# Mutating a nanobody against a Balneolaceae general stress protein

The target was a general stress protein from Balneolaceae, possibly just one domain of it. The site consisted of two stretches, far apart in sequence, where a helix ran into a loop.

Target sequence: MSLGSQKKKLLKRLQWTFQVEGMNVVMFFGILLFINFHYGFWDYIFLSYGLILMCYILFQGTYYWWVKFSSLNEKPIFERTILSRFRAFKKHNRVAIGLIPIILLIQWYISGKSLNGDNLFGWAIFANLFAICEYINYYHKQLMYDNRNDLDYLLQNRQLKEASLHKDLRDNKI

Starting nanobody (VHH): DVQLVESGGGLVQPGGSLRLSCAASESIVKYFSMAWYRQGPGEQRELVAVIYAKGVTNYADSVKGRFTISRDNAKNMVYLLMSNLRPEDTAVYYCNRRNAGPWGQGTQVTVSS

Computed backbone of the complex, before any changes:
């Protein structure tokens, strides 16, 4: 396989990746708007927080893959500025995740000191946990093993692969 | 804590009508979904109708077309207009915020000839 063919294949995968992640952001944001517009904000604070955090982190992922695509496609990028933005994002993510228990307490209080089950409370827990997993997936260890090479790595080394963004931040280089 | 007091229950003949009222102690209730539930003898409590904060309503299939939930936010009231009542509608009816506990005393509705 020629070097030009390998580069073209990687560009296509990167483009598909940020487009799919961008579509996910739009989808979850649409769900957030639908719930708040039709049903109300205060009944679903914990769910809404999880959805907002999911959108925020997935947007960061979309932006990151777009940066990788642009860099490989030899478009100018502002590496120092971009790295600074992701360091700020990482800090913001940690604070927002740390606030999850507080938002849960607020929801508990607002709901009359009860979290009696309906399916939307379960979805609220899922949304907040998914956001935490996405944070780990981008800023610490890769959690998605959806191809043969990544699966082979996991099976051979019996440890999680370092996330691409984490490596870039550690090395101070896109 | 918002307190909710149900009233308006009673004995009614089949095909009759009854209007249940739910008085809330705090005006903050207007920002939340409100619901009516019912529990028959030996049965589990079931959702009857819900009115969301934005005014959207939803009904259990067994009461759709017969019951109407409404709210008066100026008076902190939620209503359930029950029409064409059937013996199977006999239950204690409870008003509460959607997805909340605890429960009040409820109001008894008995449909009997």
């Amino acid at each position: 396989m020629s070097l030009g063919s390998q580069k073209k294949k990687l560009l296509k995968r990167l483009q598909w990746t940020f487009q799919v992640e961008g579509m996910n952001v739009v989808m979850f944001f649409g769900i957030l708007l639908f719930i708040n517009f039709h049903y109300g904000f205060w009944d679903y604070i914990f769910l809404s927080y999880g959805l907002i955090l999911m959108c925020y982190i997935l947007f960061q992922g979309t932006y990151y893959w777009w940066v990788k695509f642009s860099s490989l496609n030899e478009k100018p990028i502002f590496e120092r500025t971009i790295l600074s933005r992701f360091r700020a994002f990482k800090k913001h993510n940690r604070v927002a995740i740390g606030l999850i228990p507080i938002i849960l307490l607020i929801q508990w209080y607002i709901s009359g000191k009860s979290l009696n089950g309906d399916n939307l409370f379960g979805w609220a827990i899922f949304a907040n946990l998914f956001a935490i997993c996405e944070y780990i997936n981008y800023y610490h260890k890769q959690l998605m093993y959806d191809n043969r090479n990544d699966l082979d790595y996991l099976l051979q080394n019996r440890q999680l692969k370092e996330a691409s963004l984490h490596k870039d931040l550690r090395d101070n280089k896109i | 804590d918002v307190q909710l007091v149900e009233s308006g229950g009673g004995l009614v003949q089949p095909g009759g009508s009854l209007r249940l009222s739910c008085a809330a102690s705090e005006s903050i209730v207007k920002y939340f979904s409100m619901a009516w539930y019912r529990q028959g003898p030996g049965e589990q409590r079931e959702l009857v109708a819900v009115i969301y904060a934005k005014g959207v309503t939803n009904y259990a299939d067994s009461v759709k077309g017969r019951f109407t939930i409404s709210r008066d936010n100026a008076k902190n009231m939620v209503y359930l207009l029950m029409s064409n009542l059937r013996p199977e509608d006999t239950a204690v009816y409870y008003c509460n915020r959607r997805n909340a506990g605890p429960w009040g005393q409820g109001t008894q509705v008995t449909v009997s000839s």

Numbering is sequential along each chain and does not follow an antibody scheme. On the target, helical N36 to Y39 led into the loop G40 to Y44, and helical I110 and S111 led into the loop G112 to N119. All structures and binding effects here were predicted by computer, and none was measured in a lab.

At the start, the nanobody's CDR1 met target W42, D43 and I110, its CDR2 lay against H38 and Y39, and its CDR3 reached the backbone of I110. Each step was made from the best design so far and compared with it. Mutations were always in the nanobody.

## Step 1: Y52R

Y52R in CDR2 made the nanobody less likely to bind, by the model. The tyrosine had rested against target Y39, and with arginine there the model could not place the nanobody reliably. A flexible, charged chain may have been a poor substitute for an aromatic ring. The starting design stayed.

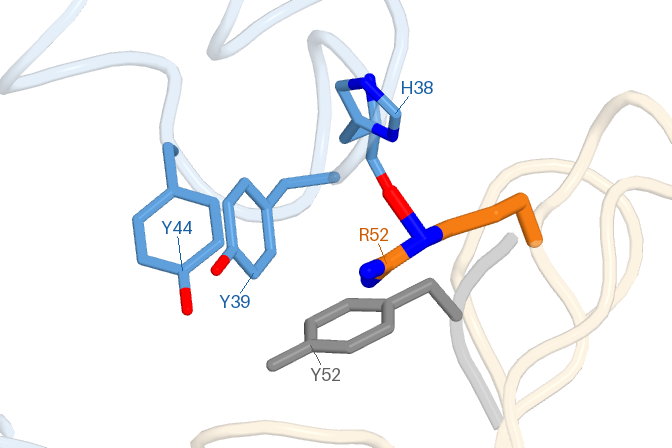
Y52R, with the old side chain in gray, the new one in orange and target H38, Y39 and Y44 in blue. Only one of the repeated predictions is pictured each time, with dashes for its possible hydrogen bonds; the description keeps to bonds found in a majority of the models.

## Step 2: F32W+K54N

F32W+K54N was predicted to destabilize the complex and was dropped. F32 in CDR1 had packed against target W42 and I110, and K54 in CDR2 against target H38 and Y39. The variant had no dependable binding geometry. Tryptophan may have been too bulky or asparagine too short, but their effects could not be separated.

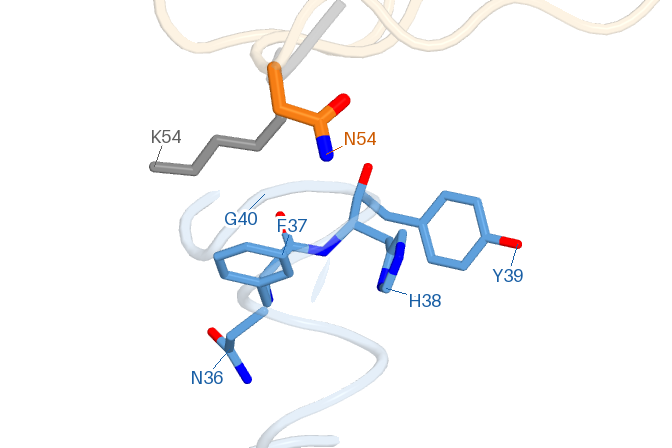
K54N, with the variant laid onto the earlier design's pose, beside target N36 to G40.

## Step 3: Y31V+F32Y

The model rated Y31V+F32Y less likely to bind, so neither mutation was kept. Both original CDR1 rings had touched target W42, and the variant's placement was uncertain. Valine removed one ring, while tyrosine added a hydroxyl near hydrophobic target I110. Either could have been responsible.

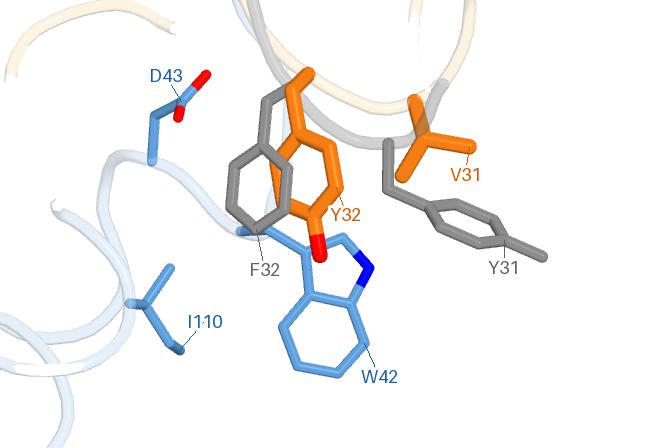
Y31V+F32Y with target W42, D43 and I110.

## Step 4: Y52S

With Y52S, the predicted complex was less stable, and the starting design again stood. No clear docking emerged. Serine was probably too small to replace the ring's contact with target Y39, and its hydroxyl alone did not appear to compensate.

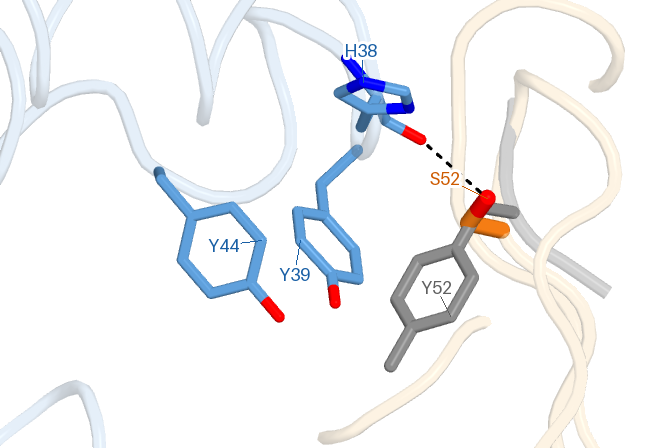
Y52S beside target H38, Y39 and Y44.

## Step 5: R97G

R97G in CDR3 left the modelled likelihood of binding about the same and was not adopted. The arginine's hydrogen bond to the backbone of target I110 disappeared, and glycine made no consistent contact. Nanobody N99 gained packing against target S111, so either that offset the loss or the original bond was worth little.

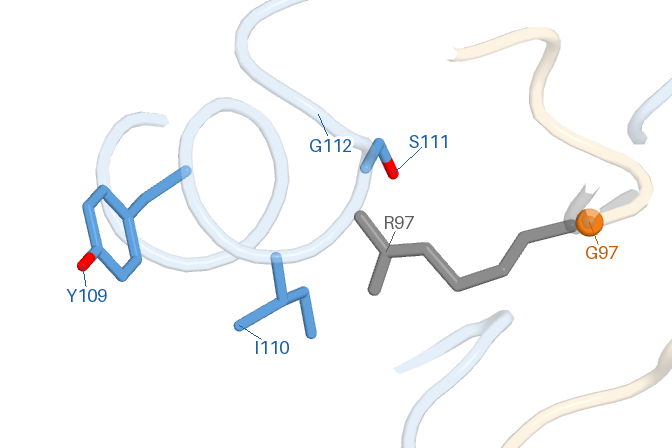
R97G near target Y109 to G112.

## Step 6: F32G

F32G was predicted to destabilize the complex and was discarded. It deleted the ring that had lain against target W42 and I110, leaving no trustworthy pose. Lost hydrophobic packing was a likely cause, though glycine may also have loosened CDR1.

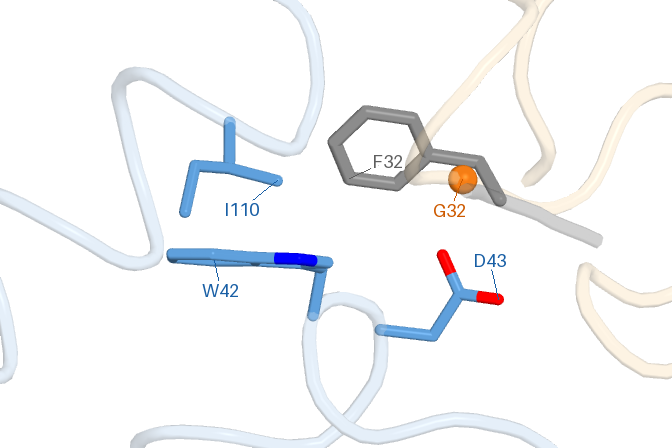
F32G with target W42, D43 and I110.

## Step 7: A100I

A100I in CDR3 made little difference to predicted stability. Alanine had only grazed target S111, whereas isoleucine packed against target N116 and hydrogen-bonded through its backbone to target S114. The contacts did not explain why this brought no gain, and alanine stayed.

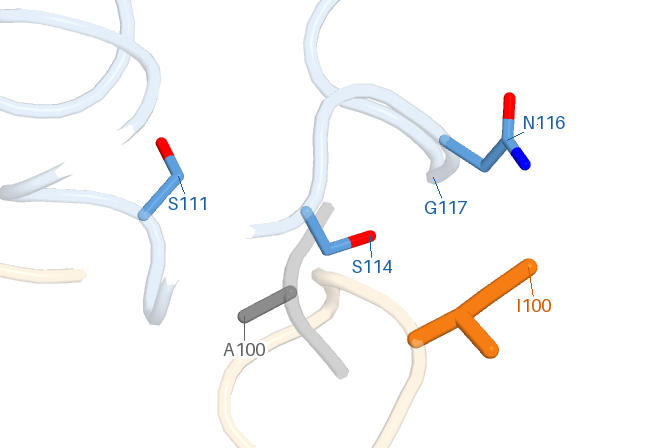
A100I near target S111, S114, N116 and G117.

## Step 8: G101R

By the model, G101R was about as likely to bind as the starting design, and it was not kept. This CDR3 glycine had brushed target G112, and arginine merely skimmed S111 and G112. The position seemed too peripheral for the added charge to matter.

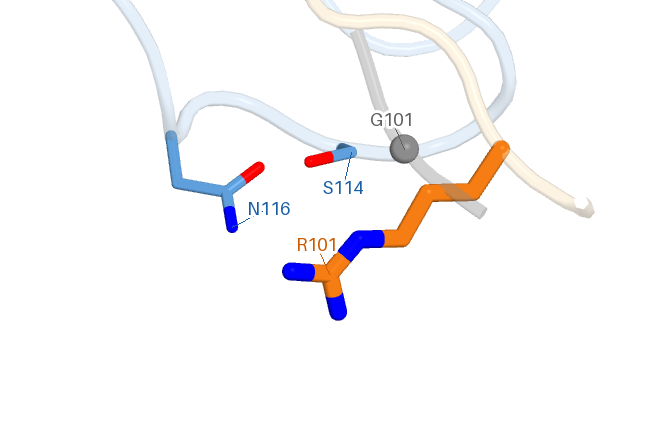
G101R with target S114 and N116.

## Step 9: Y31F+Y52R

Y31F+Y52R lowered the modelled chance of binding and was set aside. The tyrosines had contacted target W42 and Y39, respectively, and the variant could not be docked with confidence. Y52R had done the same alone in step 1, so this said little about Y31F.

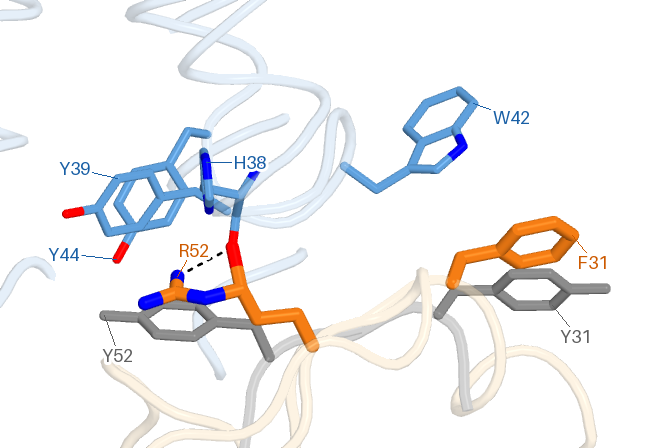
Y31F+Y52R among target H38, Y39, W42 and Y44.

## Step 10: A53R

The model predicted that A53R in CDR2 would destabilize the complex, so alanine remained. Its backbone had hydrogen-bonded to the backbone of target Y39, while the arginine variant found no convincing pose. Such a close approach of main chains may have left little room for a long side chain.

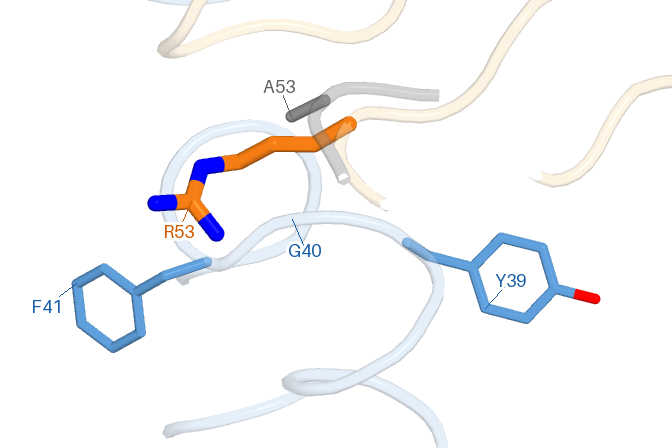
A53R next to target Y39, G40 and F41.

## Step 11: S33N

S33N in CDR1 made the nanobody more likely to bind, by the model, giving a new best design so far. Serine had hydrogen-bonded to target D43 through both backbone and side chain. Asparagine kept the backbone bond, packed against D43 and formed hydrogen bonds to target Y44 and N119. Nanobody K54 also gained a backbone-to-backbone bond with target Y39.

Asparagine reaches farther than serine, and its amide can both donate and accept hydrogen bonds, which plausibly let it bridge the two stretches of the site.

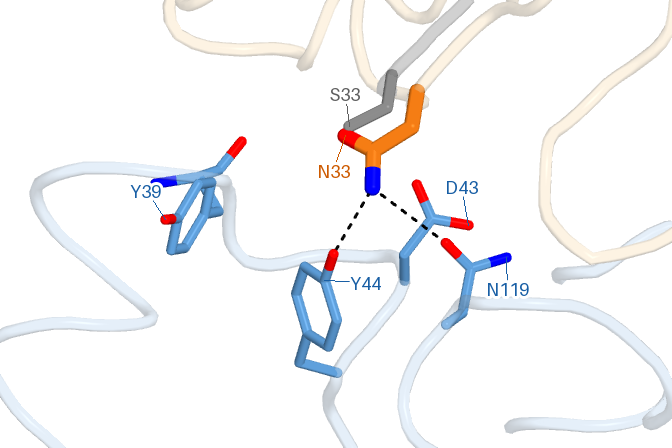
S33N with target Y39, D43, Y44 and N119.

## Step 12: F32G

F32G, now made on the S33N design, was predicted to destabilize the complex severely and was rejected. Without the ring against target W42 and I110, the pose again became unreliable. The new polar contacts next door apparently could not stand in for that packing.

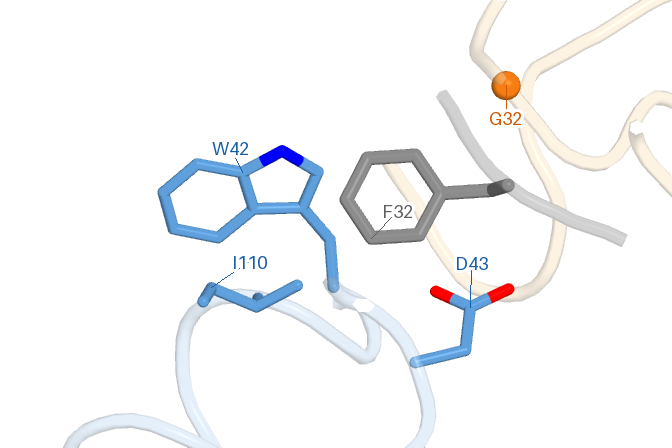
F32G beside target W42, D43 and I110.

## Step 13: Y52F

Binding became less likely with Y52F, according to the model, and tyrosine was retained. Phenylalanine still lay against target Y39, but nanobody K54 lost its backbone bond with that residue. Together with the arginine and serine results, this suggested that the ring supplied packing while its hydroxyl helped position CDR2, perhaps indirectly.

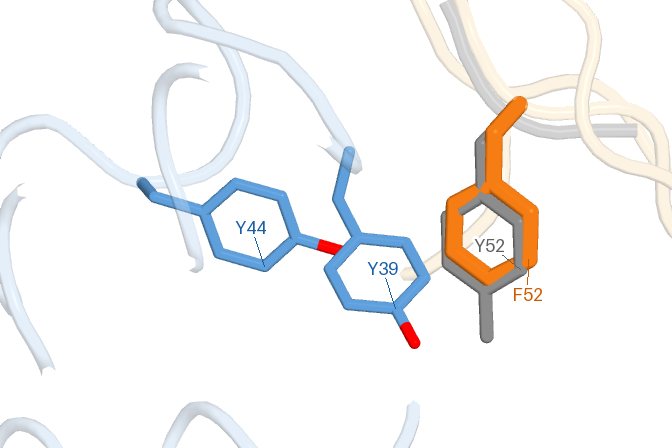
Y52F with target Y39 and Y44.

## Step 14: N99Y

Predicted stability was essentially unchanged by N99Y in CDR3, which was not carried forward. Tyrosine preserved the backbone hydrogen bond to target S114 and added packing against target D43 and D118. Meanwhile, nanobody R98 lost its own packing against D118, so gain and loss may have cancelled.

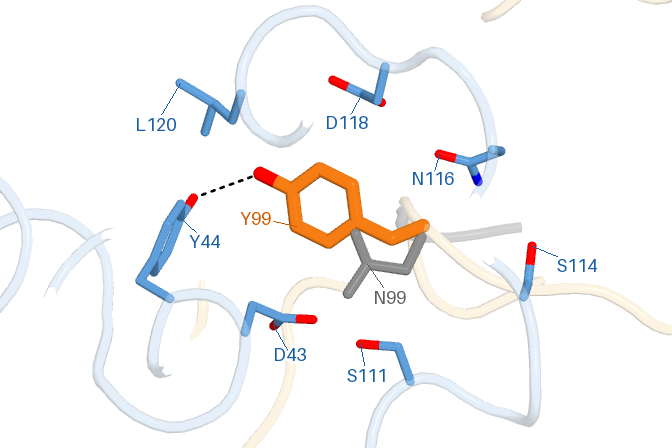
N99Y amid target residues including D43, S111, S114 and D118.

## Step 15: A100N

A100N was predicted to stabilize the complex and joined S33N in the best design so far. Alanine had made only glancing contact with target S111 and S114. Asparagine hydrogen-bonded through its backbone to S114 and packed against target N116, while nanobody N99 gained a hydrogen bond to the backbone of S111.

Isoleucine had made the same direct contacts in step 7 without benefit. The difference may have come from the extra N99 bond or from an amide better suiting this polar loop, but the earlier design also lacked S33N.

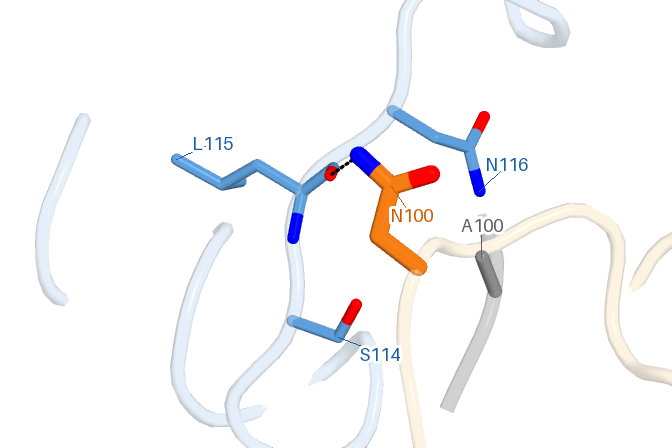
A100N beside target S114, L115 and N116.

## Step 16: K54R+R98M

The model found K54R+R98M more likely to bind, and both mutations were kept. Like the lysine before it, R54 lay along target F37 to G40 and shared a backbone bond with Y39, but it added a hydrogen bond to the backbone of target N36. In CDR3, R98 had packed against and hydrogen-bonded with target D118 and N119, whereas methionine kept only the D118 packing.

Arginine's guanidinium group suits backbone carbonyls near a helix end, which offered one possible explanation. Neither mutation was tried alone, however, so the gain belonged to the pair.

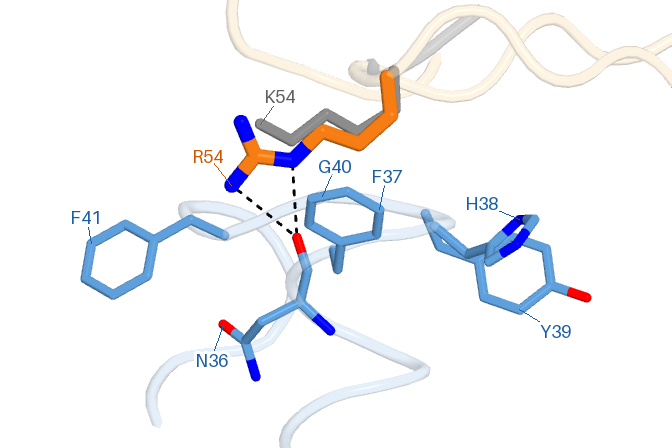
K54R along target N36 to F41.

## The resulting design

The best design overall carried S33N+K54R+R98M+A100N. By the model, it was far more likely to bind than the start, and its interface was predicted with confidence.

Final sequence: DVQLVESGGGLVQPGGSLRLSCAASESIVKYFNMAWYRQGPGEQRELVAVIYARGVTNYADSVKGRFTISRDNAKNMVYLLMSNLRPEDTAVYYCNRMNNGPWGQGTQVTVSS

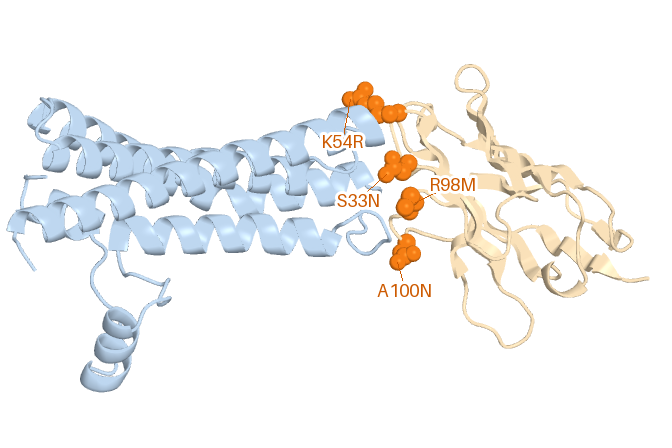
The whole final complex, with the target in pale blue, the nanobody in pale orange and the mutated side chains as orange spheres.

## What this target wants from a binder

The predictions favored keeping aromatic side chains against the target's aromatic residues: F32 on target W42 and I110, and Y52, hydroxyl included, on target Y39. Nanobody Y31 also touched W42 but was never mutated alone. In CDR2, they favored a small A53 for backbone pairing with target Y39, and a long R54 reaching target N36, tested only alongside M98 on target D118.

Around that core, the model preferred neutral amides. In the final complex, nanobody N33 hydrogen-bonded to target D43 and Y44, though no longer to N119. Nanobody N99 engaged target S111 and S114, and N100 paired backbones with target N116. The nanobody's untested V56 and framework Y37 contacted target H38 and D118, respectively.

The predictions argued against glycine at nanobody position 32, arginine at 53, and every replacement tried for Y52. Simply adding bulk at positions 99 to 101 brought no predicted gain, even where it created new contacts.